The target was 7,8-dihydroneopterin aldolase from Bacteroidales.

Target sequence: MDTAISLEKMRFYAYHGVSEQERTVGNDYEVTLKVSAPVQGAMEDDSLYHTINYAELYELVKQEMEIPSCLIEHVAGRIVKRLRQEYPRITAIALKVTKIHPPISGEVESASFELFCQSPFEEIS

Starting binder sequence: SLAAEVAAAKQLIAEVFAEVVAEEEVEVEETVEEIERDLIEKAAKLLTFLTEKQQRRLVRSHFRHLAREHAEELAEARGGGRHGRRFR

In silico complex, binder last:
């Protein structure tokens, strides 16, 4: 059985970016995370022990978003690395990190970095 | 001129600050007032290359974030927070 847990459109305020205005003024961000894992035990036993706690996933993402990076790709990388280390049962990860209304000369609603990776994962270094 | 652009940005940002304070019902303390003045001057210089619409939008987001962060600090300091927000 293929199962997944999703956190859709998590909103954060963060200071990622290479420019001084991004590091000082910040931006609204939107993060969507979907993790695939075997949670069939929780479907049967109603046990938190047999599933991945989505509140814990939210907190993980929040903590990484609170640490500024120059690139949203780097933030996404940190999130993936922690997910793989702390939740070895995860078999696939889909992650999208979106900077809302980026401060560029031009009207753009958002800029995003999106990744998908699945088991077997590359080695964590 | 750059000086004129910075002055216009300062006025725009001050207007947004007042709007957000009213909307979020923020308690204004001496420390908040000091931070507000410093931020307005710094943001005005950093955002001049953007249009007024972009400046207003970015500054509004920033001030809303600060207001909500302040509300969370007050809830923590009072030791109770919101009763309807208990989680498992």

All structures were predicted, and the effect of each change was computed by comparing modelled interfaces rather than measured.

## Step 1: F49L

The binder's loop residue F49, which rested against target Q21 and P103, was replaced by leucine. Predicted affinity decreased, and the starting design remained the running best. L49 made no consistent target contact, and binder L58 also lost its contact with P103. Leucine probably lacked the reach and flat face that let a ring lie against proline.

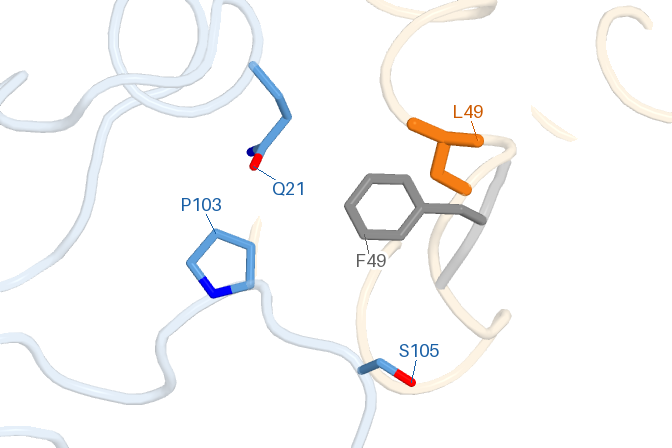
F49L beside target Q21, P103 and S105, with the old side chain gray, the new one orange and target residues blue. Only one of the repeated predictions is pictured each time, with dashes for its possible hydrogen bonds; the text counts only contacts that most of the models share.

## Step 2: H62L and R88F

Binder H62, in helix 3, touched target Y15 and V25 and hydrogen-bonded to the V25 backbone. It became leucine, while R88, a loop residue free of the target, became phenylalanine. Predicted affinity fell sharply, and the pair was discarded. The binder could not be placed reliably. Losing the polar ring at 62 was the likelier cause, although neither replacement was tested alone.

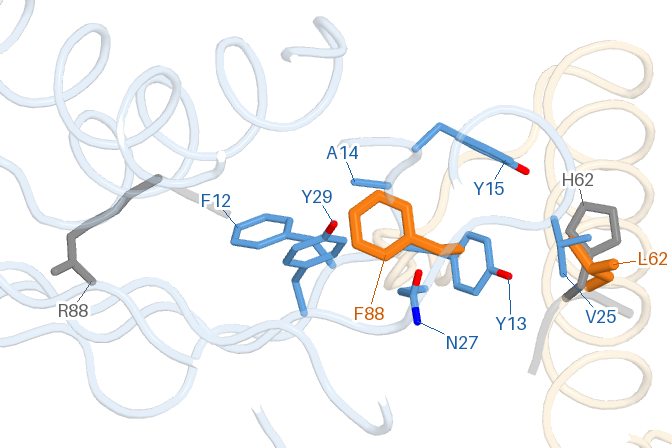
H62L and R88F laid onto the earlier pose, with target residues including Y13, Y15 and V25.

## Step 3: H62Y and A67F

The same H62 was replaced by tyrosine, together with A67F at a helix 3 position that had no lasting target contact. Predicted affinity increased, making this the running best. Y62 lay against target Y13 and V25, without the former backbone hydrogen bond, and binder L58 shifted from P103 to V25. F67 stayed clear of the target, so the larger ring at 62 plausibly supplied the gain.

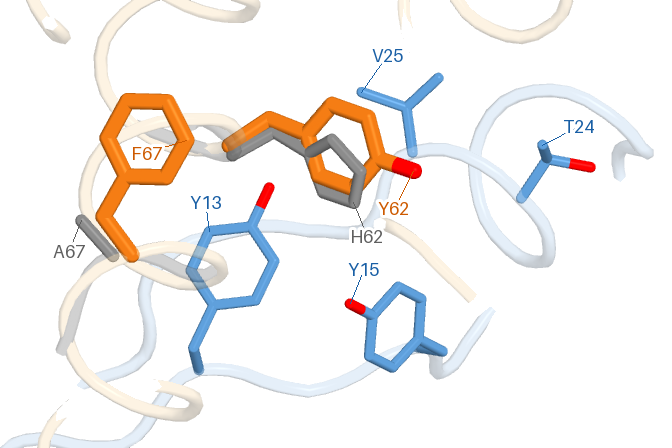
H62Y and A67F, with target Y13, Y15, T24 and V25.

## Step 4: E33R and H70R

Arginine replaced binder E33 in helix 2 and H70 in helix 3, neither of which engaged the target. Predicted affinity rose again, and both replacements were carried forward. Neither arginine formed a persistent target contact, so the contacts did not explain the improvement.

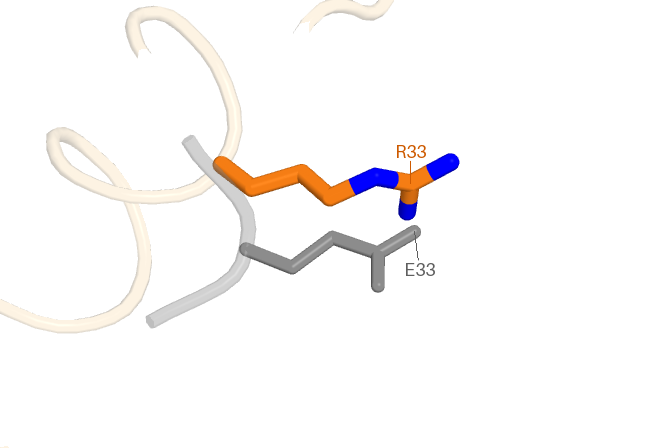
E33R, with no target residue near enough to be drawn.

## Step 5: K42L

Binder K42, in helix 2, grazed target T24 and was exchanged for leucine. A large decrease in predicted affinity followed, so lysine stayed. The model found no dependable binding arrangement. So light a contact hardly accounted for this, though a long, charged side chain may have suited the edge of the interface better than a branched, nonpolar one.

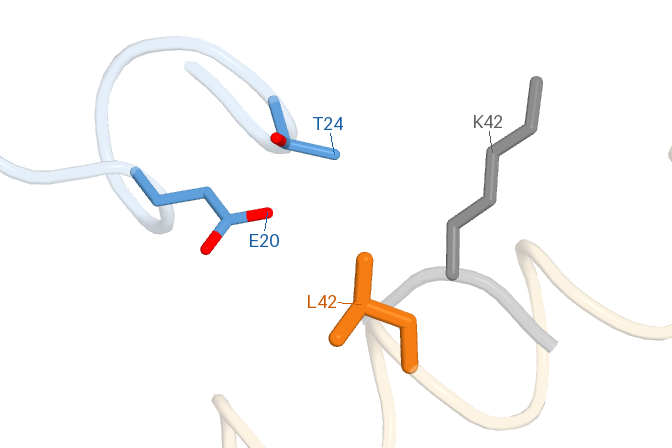
K42L laid onto the earlier pose, beside target E20 and T24.

## Step 6: Q54E and F67A

In binder helix 3, Q54 hydrogen-bonded to the backbone of target I104 and G106. It became glutamate, while the noncontacting F67 reverted to alanine. Predicted affinity dropped steeply, and neither change was kept. E54 retained the G106 bond but lost the one to I104 and brought a negative charge near target E107. Binder Y62 gained contact with Y15, while L46 lost T24. Charge repulsion and the loss of the amide donor were likely causes, though F67A may have contributed.

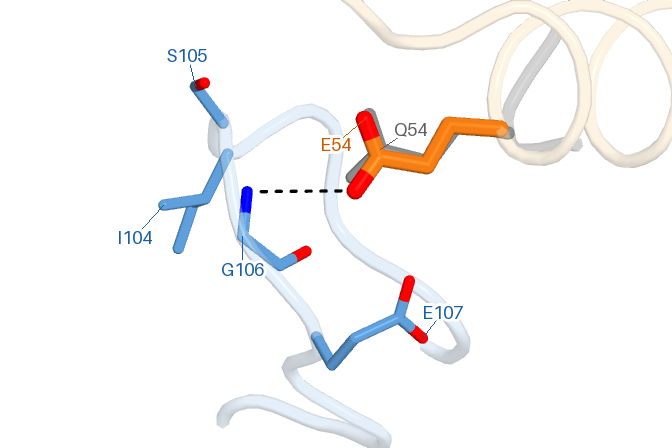
Q54E beside target I104, S105, G106 and E107.

## Step 7: L39F and Y62F

Phenylalanine replaced both binder L39, which brushed target V25 from helix 2, and Y62, which lay against Y13 and V25. Predicted affinity decreased greatly, leaving the running best unchanged. No reliable complex emerged. Either crowding at 39 or removal of the tyrosine hydroxyl could have been responsible.

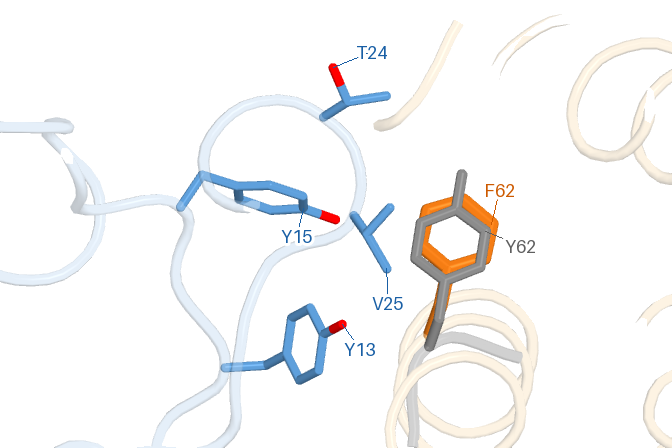
Y62F laid onto the earlier pose, with target Y13, Y15, T24 and V25.

## Step 8: L46M and L66F

Binder L46, in helix 2, sat against the target helix at E20, Q21 and T24, while L66 in helix 3 just reached Y15. They became methionine and phenylalanine, respectively. The pair lowered predicted affinity and was set aside. Both new residues kept the same partners, but binder L47 lost contact with Q21. This hinted at a poorer fit between the helices, without showing which replacement caused it.

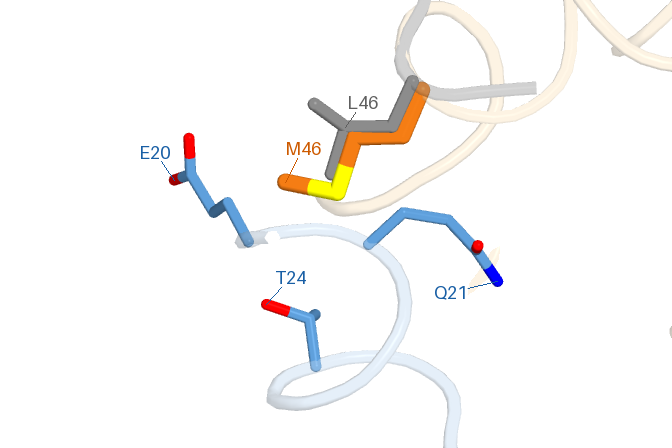
L46M beside target E20, Q21 and T24.

## Step 9: A9V and L46P

Proline replaced binder L46 against the same target helix, and valine replaced A9, a helix 1 residue away from the interface. Predicted affinity was essentially unchanged, and the running best stood. P46 touched E20 and Q21 but not T24, and V9 touched nothing on the target. Binder L47 gained V25 and L50 gained Q21, while Q54 lost its G106 bond. These shifts may have offset one another, despite proline's tendency to disrupt helices.

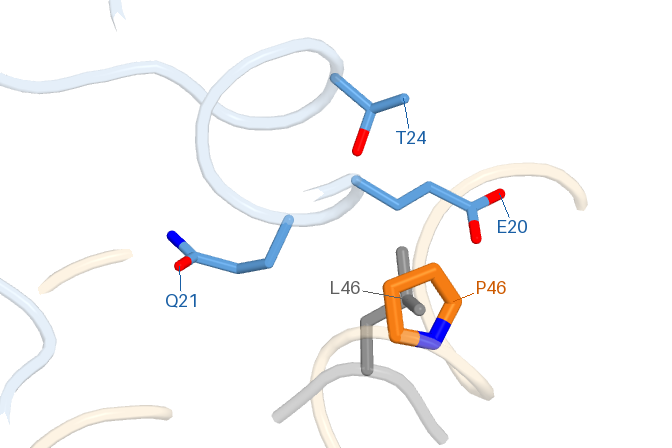
L46P beside target E20, Q21 and T24.

## Step 10: L58Q

Binder L58, in helix 3, made only glancing contact with target Q21, V25, G26 and N27. It was changed to glutamine. Predicted affinity increased, and this variant became the running best. Q58 hydrogen-bonded to N27 and the H101 backbone, although binder R57 gave up its own bond to H101. The amide apparently satisfied polar groups that leucine could not.

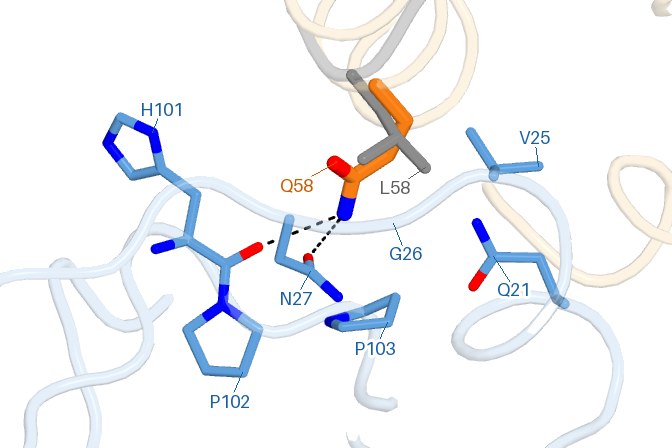
L58Q among target residues including V25, N27 and H101.

## Step 11: K42R

Binder K42, resting against target T24, was replaced by arginine. Predicted affinity held level, so lysine was retained. R42 kept the contact and added a hydrogen bond to the T24 backbone, without evident benefit. Together with K42L, this suggested that length and positive charge mattered more than the extra bond.

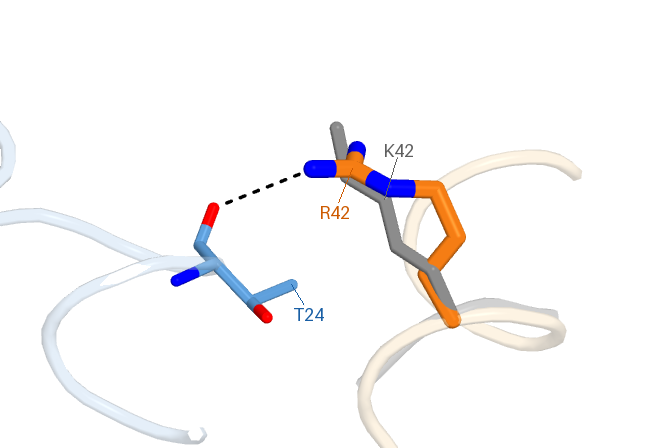
K42R beside target T24.

## Step 12: F49V and L50Y

In the binder loop, F49 by now had no consistent target contact, whereas L50 touched P103. They became valine and tyrosine, respectively. The result was a large decrease in predicted affinity, and both were rejected. V49 stayed off the target, while Y50 reached Q21 as well as P103. The added contact thus brought no net gain; losing the ring at 49 or adding bulk at 50 may have unsettled the loop.

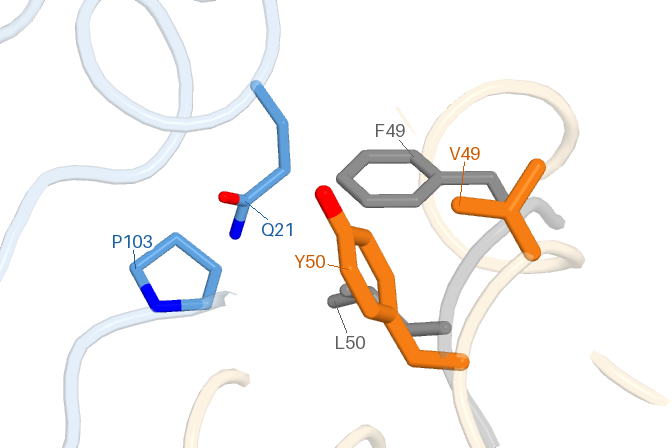
L50Y and F49V beside target Q21 and P103.

## Step 13: F49Y

Binder F49, still without a regular target partner, was next replaced by tyrosine alone. There was no appreciable change in predicted affinity, and phenylalanine stayed. Y49 lay against target Q21 and P103 and hydrogen-bonded to the P103 backbone. Since tyrosine was tolerated where leucine had not been, the aromatic ring seemed to be the useful feature.

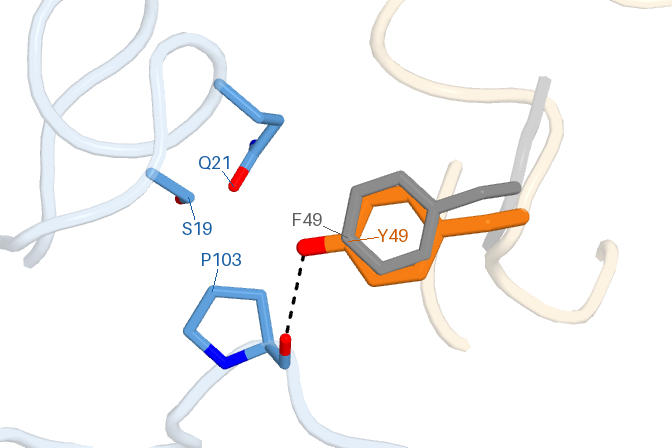
F49Y beside target S19, Q21 and P103.

## Step 14: Q54M and Y62F

Methionine replaced binder Q54, the partner of the target I104 and G106 backbone, and phenylalanine replaced Y62 against Y13 and V25. Predicted affinity fell a long way, and the variant was dropped. Its position on the target was uncertain. Methionine could not reproduce the amide's hydrogen bonds, but Y62F had also featured in the loss at step 7, so either replacement could have been at fault.

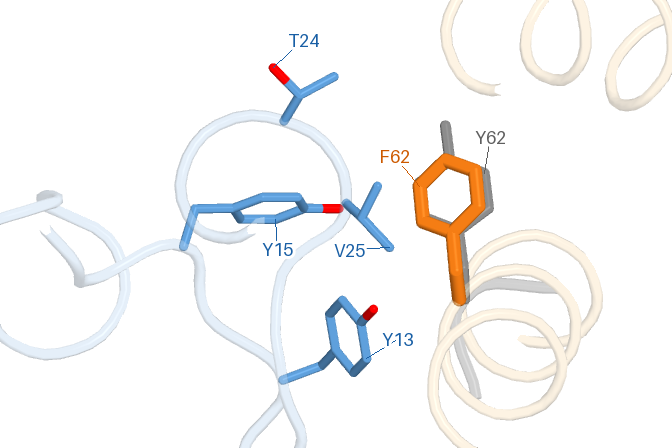
Y62F with target Y13, Y15, T24 and V25.

## Step 15: L46F and Y62M

Binder L46, against target E20, Q21 and T24, became phenylalanine, and Y62, against Y13 and V25, became methionine. Predicted affinity decreased markedly, so the running best was kept. Both residues retained their partners, while binder L47 gained V25 and R57 regained its H101 bond. The contacts did not explain the loss, though methionine may have been a poor substitute for a polar ring.

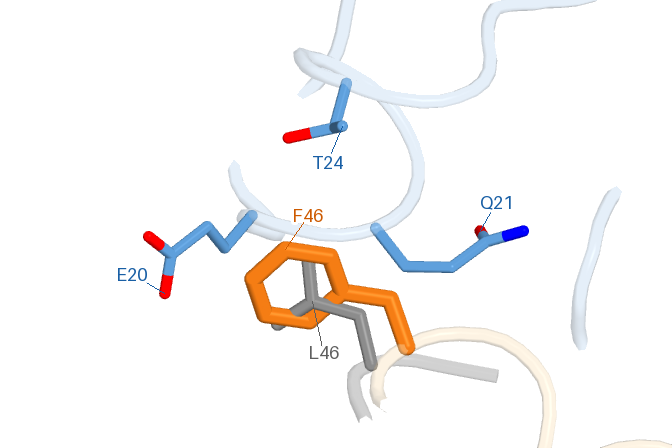
L46F beside target E20, Q21 and T24.

## Step 16: L46I and R57F

Isoleucine replaced binder L46 at the target helix. Phenylalanine replaced R57, a helix 3 residue that leaned on target H101 and formed a salt bridge with E107. This combination sharply reduced predicted affinity and was not retained. I46 kept leucine's partners and F57 still touched H101, but the salt bridge passed to binder K53. That substitute may have been inadequate, although an effect of isoleucine could not be excluded.

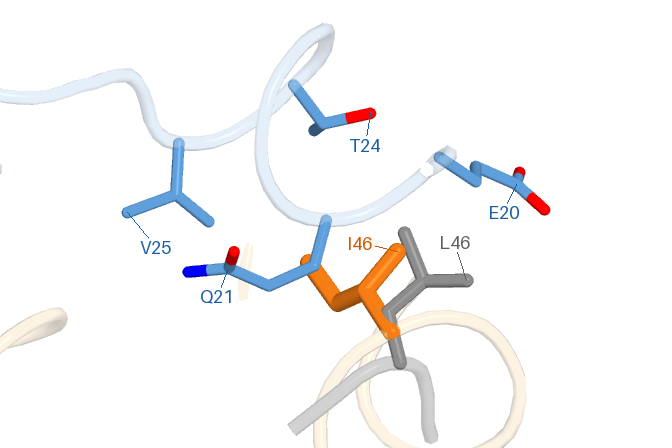
L46I beside target E20, Q21, T24 and V25.

## Step 17: L46N and F49N

Asparagine replaced both binder L46, with its contacts to target E20, Q21 and T24, and the largely unengaged F49. A steep decrease in predicted affinity ruled the pair out. N46 touched only Q21, which N49 merely skimmed. Short polar side chains probably left too little nonpolar surface against the target helix.

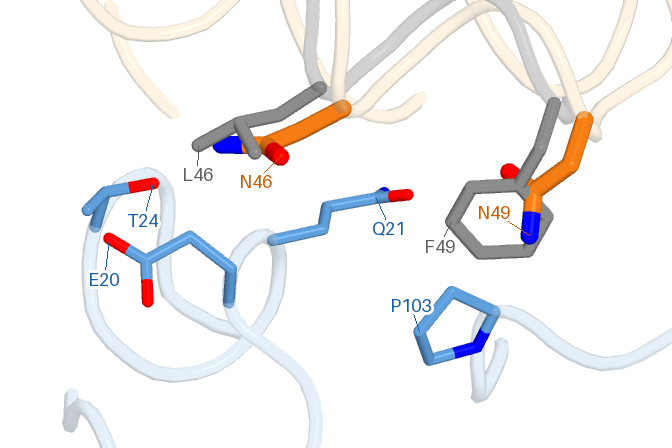
L46N and F49N with target E20, Q21, T24 and P103.

## Step 18: Q58R

Binder Q58, hydrogen-bonded to target N27 and the H101 backbone, was changed to arginine. Predicted affinity remained about the same, and glutamine was kept. R58 preserved the H101 backbone bond and lay along V25 and N27. Binder F49 regained contact with P103, and R57 its bond to H101. Another hydrogen-bond donor could apparently serve here.

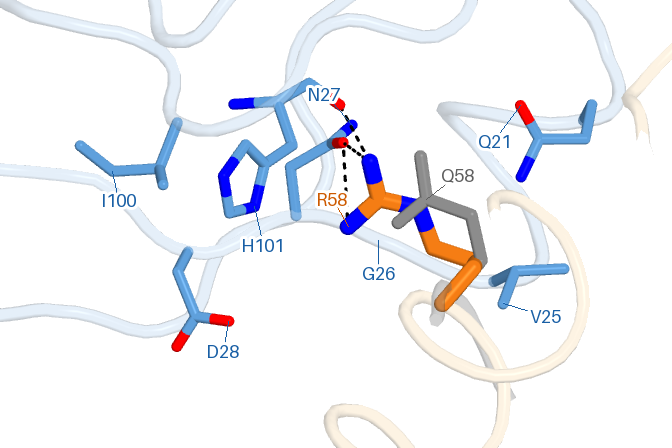
Q58R among target residues including V25, N27 and H101.

## Step 19: Q58M

The same binder Q58, with its bonds to target N27 and H101, was replaced by methionine. Predicted affinity decreased, and the running best stood. M58 touched Q21, V25 and P103 but formed neither hydrogen bond. As with the original leucine, nonpolar contact seemed unable to make up for the missing polar interactions.

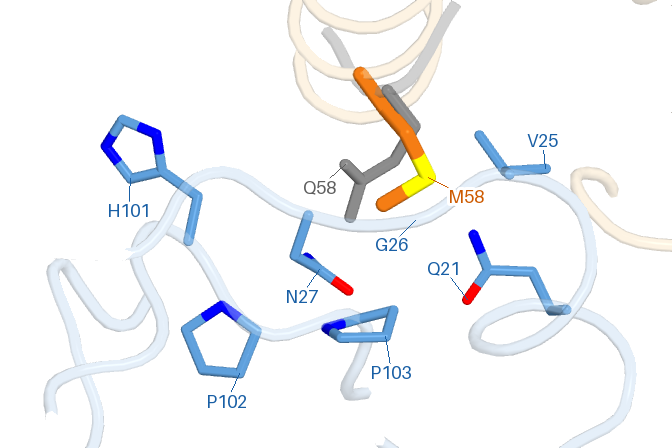
Q58M among target residues including Q21, V25, N27, H101 and P103.

## The final design and what the target favors

The best design overall came from step 10 and carried E33R, L58Q, H62Y, A67F and H70R. Its interface was modelled with confidence, and its predicted affinity was far above that of the start.

Final binder sequence: SLAAEVAAAKQLIAEVFAEVVAEEEVEVEETVREIERDLIEKAAKLLTFLTEKQQRRQVRSYFRHLFRERAEELAEARGGGRHGRRFR

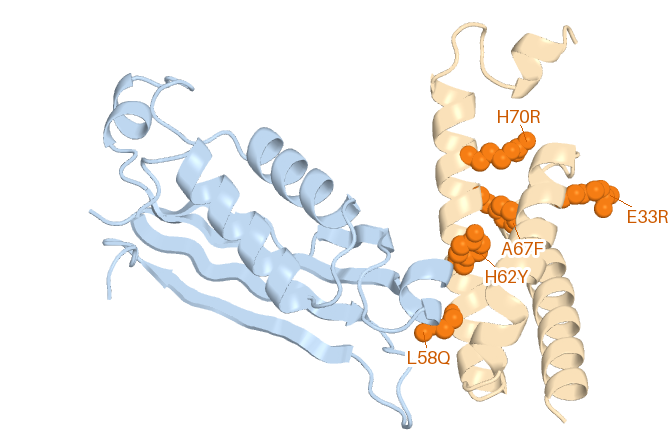
The final complex, with the target pale blue, the binder pale orange and side chains that differ from the start as orange spheres.

The predictions favored polar side chains along binder helix 3. The clearest case was position 58, where glutamine or arginine bonded to the target H101 backbone and outperformed nonpolar residues. Less directly, paired replacements supported a neutral amide at 54 for the I104 and G106 backbone, arginine at 57 for E107, and tyrosine at 62 against Y13 and V25. Binder S61 and H65 met target D28 and Y13 but were never varied.

In helix 2 and the following loop, the predictions favored lysine or arginine at 42 beside target T24 and an aromatic ring at 49. Leucine at 46 against E20, Q21 and T24, and at 50 against P103, was never bettered, while the untested L47 contacted Q21. The predictions disfavored leucine at 42 or 49 and nonpolar residues at 58. With the caution due to paired changes, they also argued against negative charge near target E107, a nonpolar residue at 54, 57 or 62, and asparagine at 46 and 49.